The starting design is a helical minibinder of 78 residues that sits against a tail protein, or possibly one domain of it.

Target: MAQIGNFGSMITFEVSANRMLPLTDMKRTVSGRWKKHNIIGSSPRSEFQGADTDETTVTIILSAEHGIRPRQMIERLEAAAKSGLVDYLVIGGRRIGNSKVYISSMSEEWDCIWNRGELVKATINITFSEYT

Starting design: SEVEEVVKSFIKRLEEALKKKDKKKLREVFEEMDEYFNNGGAKAFHKAMKASPKATKKYRDLAFDVKDLVEDMEALLN

Modelled complex:
């Protein structure tokens, strides 16, 4: 079983010969906060307000594949989000960002199919926000 | 709903056949279920699933139950 990442000890992202929990997309946003001042008789000016918190969004496809139990995985993700779990996010053996993160949002998109036992597939989008 | 009861009936029939390890009955129920879903049942299931967030959770769980039972059936038949 080949682990490709984790969120603390509660969630493991894996690839195996008969199973797949692919991270199909990852986006990380790093930014500063800026305030624009309108000055009479001149162009607006920008003022740096400080670093903003980092966010990382990942996309996971959950199929009802043999050996991967989408119900169990979805329940773990929901529990982590609802419990306020704060931990490190690790992808490809590397910690993402400098700080612990928490799940700030999670969405589920269901693809409706039928193929001799398989009625649905799920696409899960998870946003992790820097805990400060 | 009507589709919910049909699917629950398939689930119960598969569970009973698996408990008895009745391979002939398993094949019969599965093929009946496959015919149902291929002839409008899947569309009805998916429509019911999308009716509300509460329905989505209920029907995703039913879908996972079906898949789990089919996998158990395949393990027994192979």
């Amino acid at each position: 079983m080949a682990q490709i990442g984790n969120f603390g000890s509660m969630i493991t992202f894996e690839v195996s010969a008969n199973r797949m929990l692919p991270l199909t997309d990852m986006k990380r946003t790093v930014s500063g906060r800026w305030k624009k001042h309108n000055i009479i008789g001149s162009s607006p000016r920008s003022e740096f307000q400080g670093a903003d918190t980092d966010e990382t969004t990942v996309t996971i496809i959950l199929s009802a594949e043999h050996g991967i139990r989408p119900r169990q995985m979805i329940e773990r993700l929901e529990a982590a989000a609802k419990s306020g779990l704060v931990d490190y996010l690790v992808i490809g053996g590397r910690r993402i960002g400098n700080s612990k993160v928490y799940i700030s949002s999670m969405s589920e998109e269901w693809d409706c199919i039928w193929n001799r036992g398989e009625l649905v597939k799920a696409t899960i989008n998870i946003t992790f926000s820097e805990y400060t | 709903s009507e589709v919910e009861e049909v699917v629950k009936s398939f689930i119960k029939r598969l569970e009973e056949a698996l408990k008895k390890k009745d391979k002939k009955k398993l094949r019969e129920v599965f093929e009946e279920m496959d015919e149902y879903f291929n002839n409008g049942g899947a569309k009805a299931f998916h429509k019911a699933m999308k009716a509300s967030p509460k329905a989505t959770k209920k029907y995703r769980d039913l879908a996972f139950d079906v898949k789990d039972l089919v996998e158990d059936m395949e393990a027994l038949l192979n």

The binder's second, third and fourth helices gather around the target's strands and loop from W110 to V120. Helix 2 covers target W114 and R116, helix 3 meets C112, I113 and L119, and helix 4 spans W110, V120 and a target helix bearing P70 and R71. All structures and outcomes are computed rather than measured, with each effect drawn from a comparison of predicted interfaces. Every step edits the running best, initially the starting design, and only improvements are carried forward.

Introducing E31M and A63L into the binder decreases its predicted affinity. E31 forms a salt bridge with target R116 that methionine cannot make, while the small A63 nestles against target L119 and V120, where leucine may be crowded. The variant cannot be placed reliably, so both explanations are inferences.

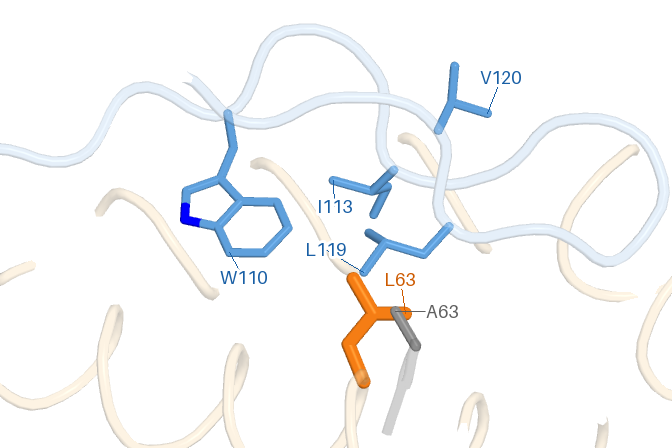
A63L beside target W110, L119 and V120, with the old side chain gray, the new one orange and target residues blue. Dashes in these pictures mark polar contacts in a single prediction; the description keeps to bonds found in a majority of the models.

Per the model, F30V with F64T probably does not alter affinity. Binder V30 still touches target R116. T64 trades the ring's packing against target P70, R71, W110 and V120 for a hydrogen bond to R71. The binder shifts, and new contacts, including a salt bridge from its K50 to target E109, may offset those lost at target W114 and L119.

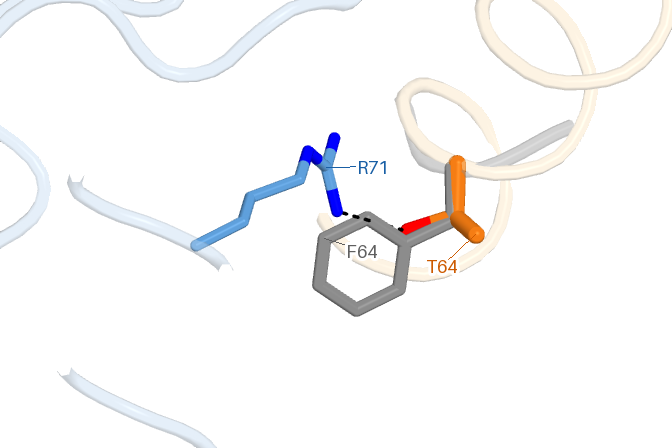
F64T beside target R71, with the old binder laid onto the new pose.

Relative to the running best, E31D with H46V makes the predicted interaction neither stronger nor weaker. D31 loses the bridge to target R116. V46 keeps contact with target C112 but gives up histidine's hydrogen bonds to the backbone of I113 and L119. Those bonds may be dispensable, or offset by gains such as binder F30 reaching target W114.

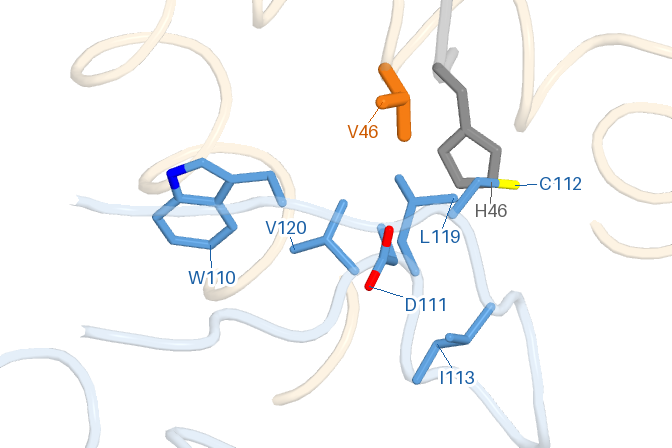
H46V among target C112, I113 and L119.

Introducing F64M and D65N sharply decreases predicted affinity, leaving no dependable pose. The step removes both the ring lying between target P70 and W110 and the charge paired with target R71. A flexible methionine and a neutral amide may hold this patch too loosely.

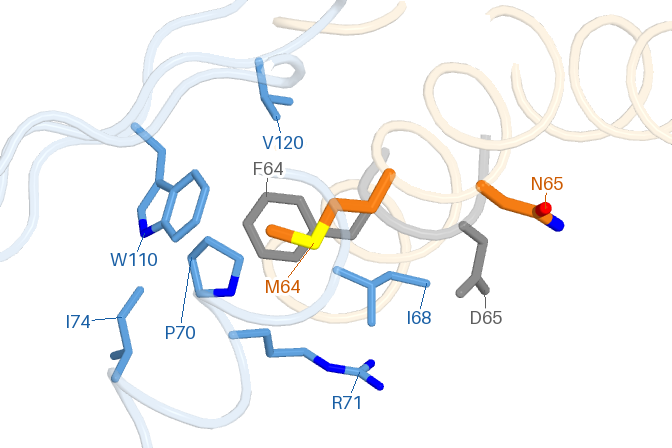
F64M and D65N near target P70, R71 and W110.

Per the model, D34F with K67E probably lowers affinity. Phenylalanine cannot reproduce D34's hydrogen bond to target W114 or its salt bridge to R116. K67 lies against target A64 and E118, and the latter could repel a glutamate. The new placement is too uncertain to check either idea.

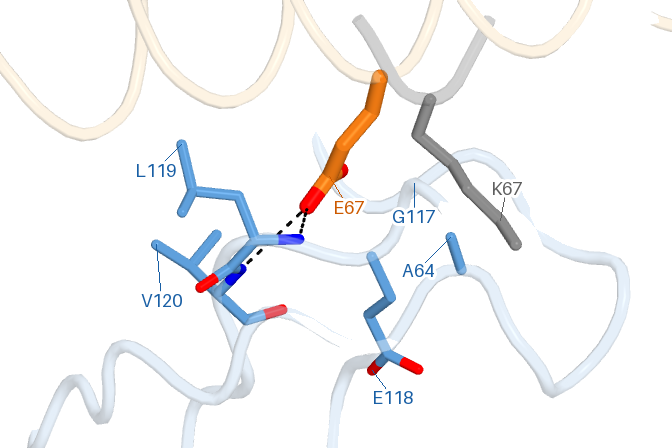
K67E beside target A64 and E118.

Relative to the running best, H46L with F64Y makes the modelled interaction weaker. Leucine cannot make histidine's hydrogen bonds and may fit poorly beside target C112, while tyrosine keeps the ring and adds a hydroxyl. With no reliable pose and both edits made together, neither can be singled out.

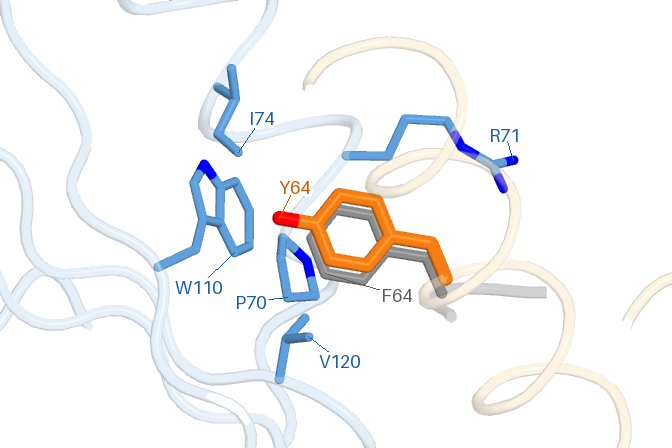
F64Y among target P70, R71, W110 and V120.

Introducing E31V and H46V leaves predicted affinity essentially unchanged. V46 again rests on target C112, and V31 makes no lasting contact. Both a shorter acid and a hydrophobic residue have now replaced binder E31 alongside H46V without net cost, suggesting that its bridge to target R116 is not essential.

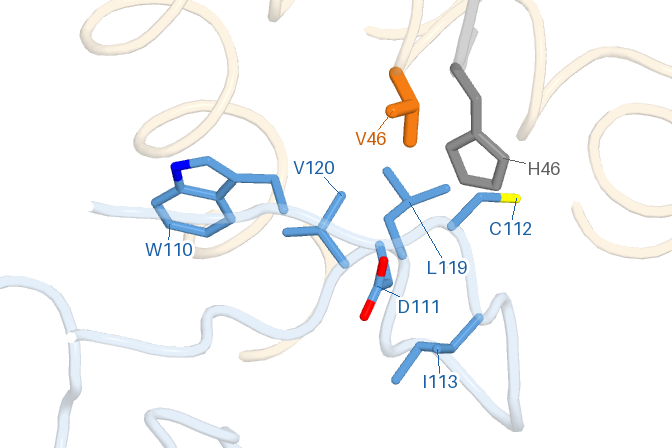
H46V beside the target stretch from W110 to I113.

Per the model, E31R with V70P probably lowers affinity, and the binder's position becomes uncertain. Arginine brings a like charge to the former partner of target R116. Proline replaces a valine resting on target G117 and, lacking a backbone amide hydrogen, may distort helix 4.

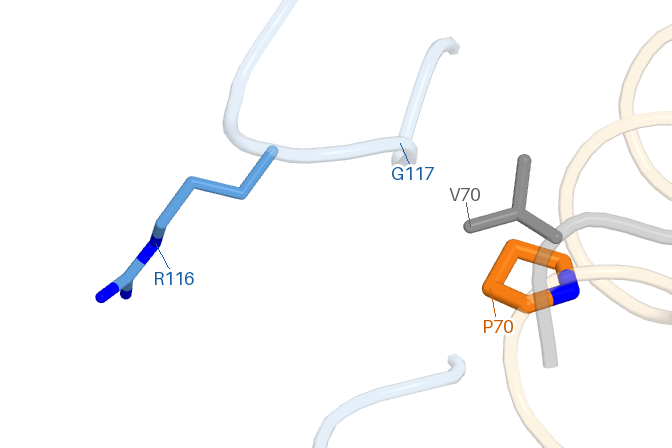
V70P near target R116 and G117.

Relative to the running best, A63V with F64E makes the predicted interaction much weaker. Both original residues pack against a largely hydrophobic surface around target V120. No trustworthy pose emerges, but burying a carboxylate there is probably costly, and branched valine may crowd alanine's space.

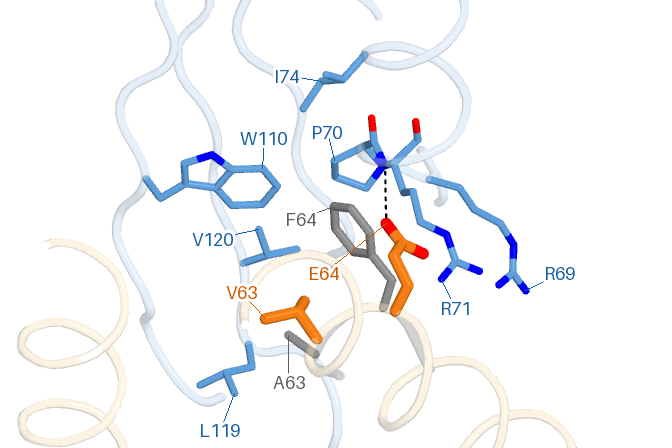
F64E and A63V facing target P70, W110, L119 and V120.

Introducing D65E and E71R decreases computed affinity, with no settled placement. Binder D65 pairs with target R71, and a longer acid may misalign that bridge. Binder E71 accepts a hydrogen bond from the backbone of target H66, a role arginine's side chain cannot fill.

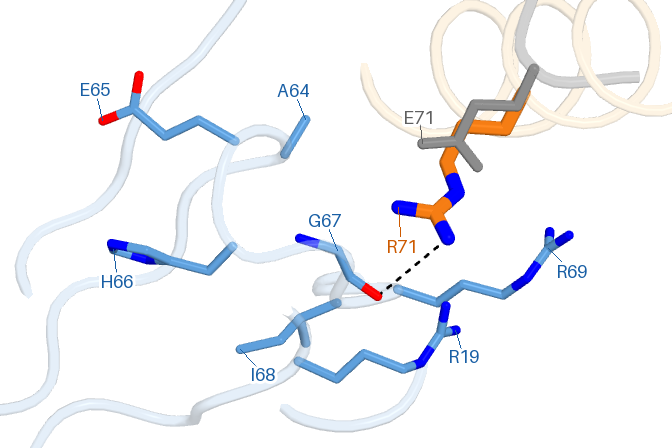
E71R near target E65, H66 and R69.

Per the model, H46V with F64P probably lowers affinity greatly. H46V is tolerated in earlier pairings, so suspicion falls on proline, which removes the aromatic packing on target P70 and W110 and may kink helix 4. The pose is too uncertain to confirm this.

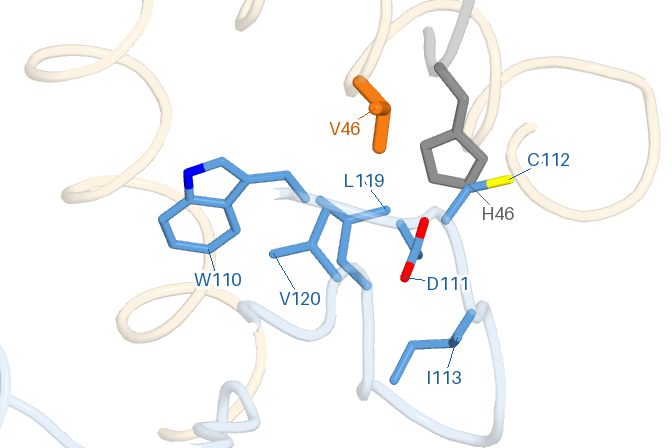
H46V with target C112, I113 and V120.

Relative to the running best, F37A with F45M makes the predicted interaction weaker. Both binder rings touch target L119, and F37 also meets target W114. The variant has no clear pose, but smaller or more flexible side chains probably cover this hydrophobic loop less well.

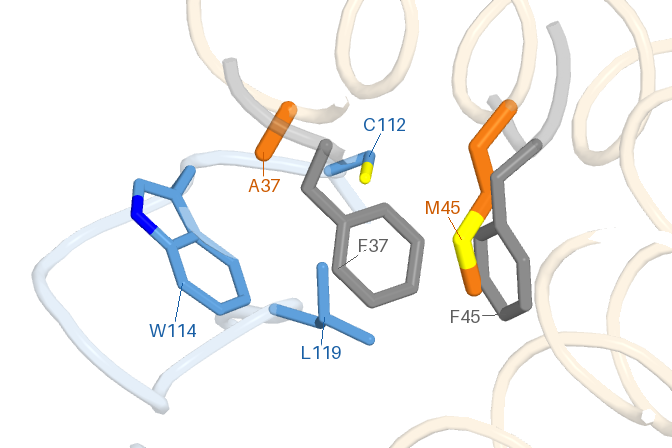
F37A and F45M beside target C112, W114 and L119.

Introducing H46G and V66I increases predicted affinity, and both edits enter the running best. Binder V66 only grazes target W114 and G117, whereas the larger isoleucine packs against W114. G46 gives up histidine's hydrogen bonds and scarcely reaches target C112. Added hydrophobic contact, relief of crowding, or both could explain the gain.

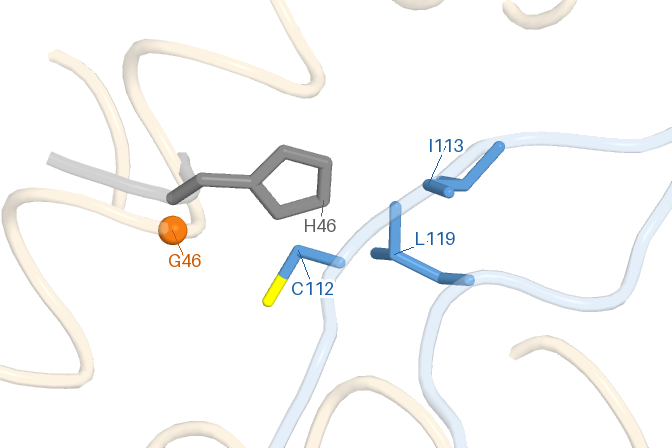
H46G beside target C112, I113 and L119.

Per the model, I66L with A75K probably does not alter affinity. Leucine largely loses isoleucine's contact with target W114, but binder F30 now touches that ring, perhaps compensating. Binder position 75 has no steady partner as either alanine or lysine.

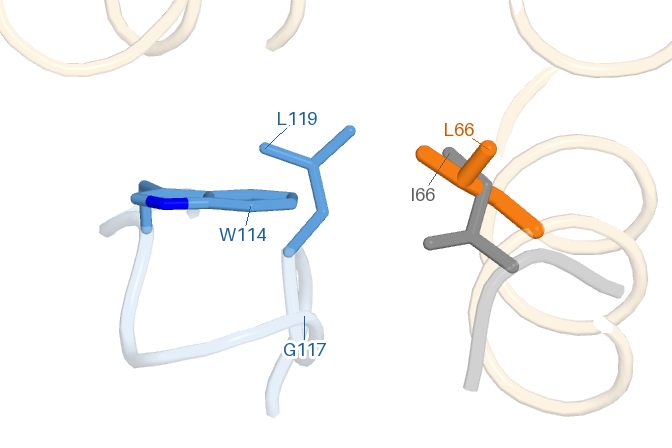
I66L near target W114, G117 and L119.

Relative to the running best, D65E with D68Q makes the modelled interaction weaker. The aspartates form salt bridges with target R71 and R69 respectively, and both bridges disappear. E65 finds no stable partner despite keeping its charge, and neutral Q68 only brushes target I68. This basic edge appears to favor well-placed acids.

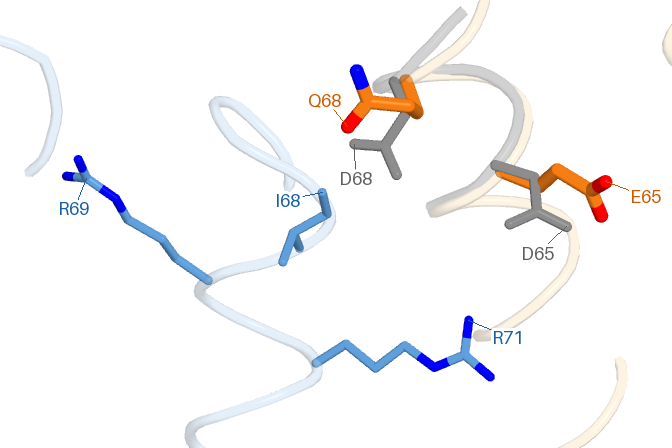
D68Q and D65E beside target I68, R69 and R71.

Introducing F64Y and K67L greatly increases predicted affinity, and both are carried forward. Y64 retains packing on target P70, R71, W110 and V120, loses I74, and adds a backbone hydrogen bond with R71. Where K67 touches only target A64, leucine also reaches P70 and E118, plausibly extending the hydrophobic seal beside the ring. F64Y fares worse when paired with H46L, so the accompanying residues seem to matter, though neither edit is isolated here.

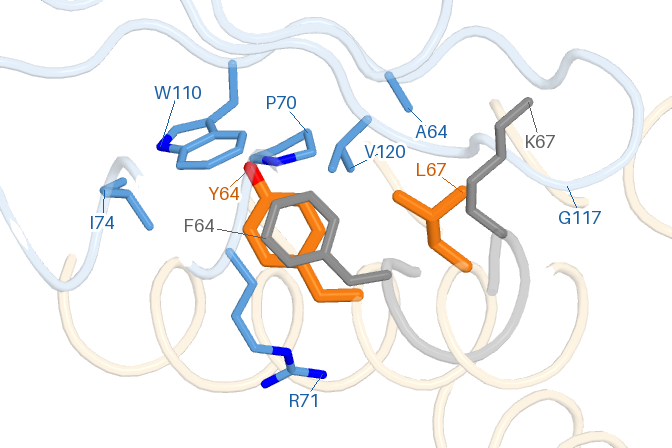
F64Y and K67L among target A64, P70, R71 and W110.

Per the model, G46L with V70S probably lowers affinity steeply, and no convincing pose remains. Leucine restores bulk beside target C112, while serine replaces the nonpolar contact with target G117. Both variants with leucine at binder position 46 do worse, hinting at a poor fit, but each carries another edit.

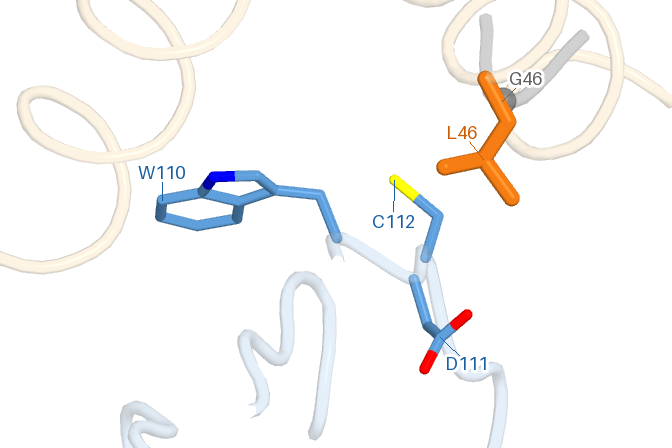
G46L beside target W110, D111 and C112.

Relative to the running best, I66N with L67S makes the predicted interaction far weaker. Polar side chains replace those covering target W114 and the patch formed by target A64, P70 and E118. Lost hydrophobic packing is the likely cause, although the variant cannot be positioned with confidence.

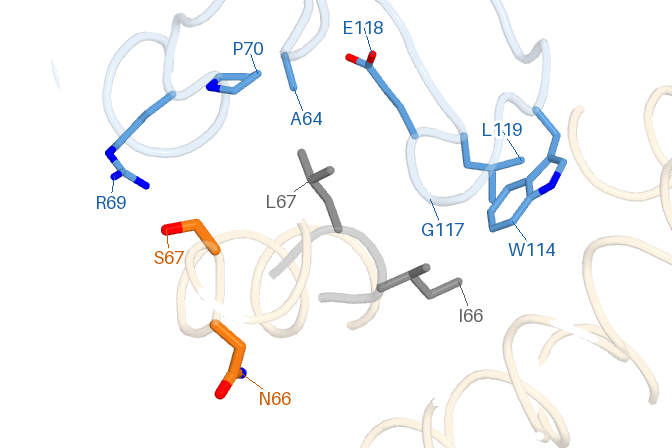
L67S and I66N near target A64, P70 and W114, with the variant laid onto the earlier design's pose.

Introducing D34S and D68E increases predicted affinity, and both are kept. Serine loses aspartate's bridge to target R116 but preserves the hydrogen bond to W114 and now packs against it. Binder D68 pairs with target R71 by this stage, and E68 does the same. These modest contact changes do not clearly explain the gain, though glutamate's greater preference for helices may help.

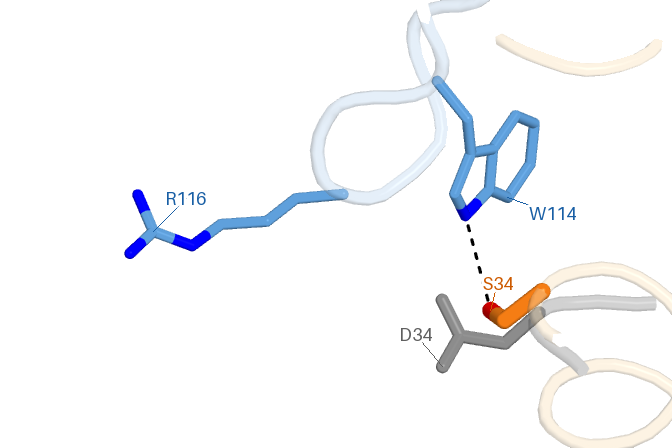
D34S beside target W114 and R116.

The overall best design carries D34S, H46G, F64Y, V66I, K67L and D68E. It has a confidently modelled interface and is predicted to bind far better than the start.

Final design: SEVEEVVKSFIKRLEEALKKKDKKKLREVFEEMSEYFNNGGAKAFGKAMKASPKATKKYRDLAYDILELVEDMEALLN

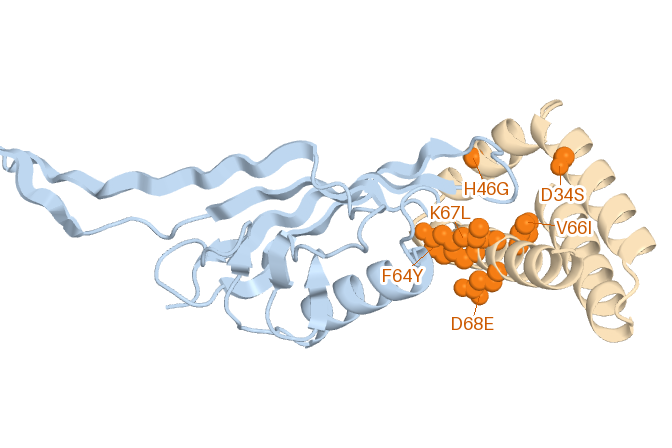
The final complex, with the target pale blue, the binder pale orange and side chains that differ from the start as orange spheres.

The predictions favor a hydrophobic binder face with an acidic edge. At its center, an aromatic residue at binder position 64 covers target P70, W110 and V120, flanked by a small alanine at 63 and leucine at 67. Binder F30, M33, F37 and I66 surround target W114, with a small hydrogen-bonding residue at binder position 34. Binder F45, M49 and V70 supply nonpolar cover for target L119, V120 and G117 respectively. At the edge, binder D61, D65 and E68 pair with target R71, and binder R60 with target E78. Glycine suits binder position 46, and the salt bridges to target R116 appear dispensable.

Because the edits come in pairs, the warnings are also inferences. The predictions disfavor proline in helix 4, a charge at binder position 64, extra bulk at 63, leucine at 46, and loss of the rings at 37 and 45. They also disfavor small polar residues at 66, 67 and 70, and even lengthening the acid at 65.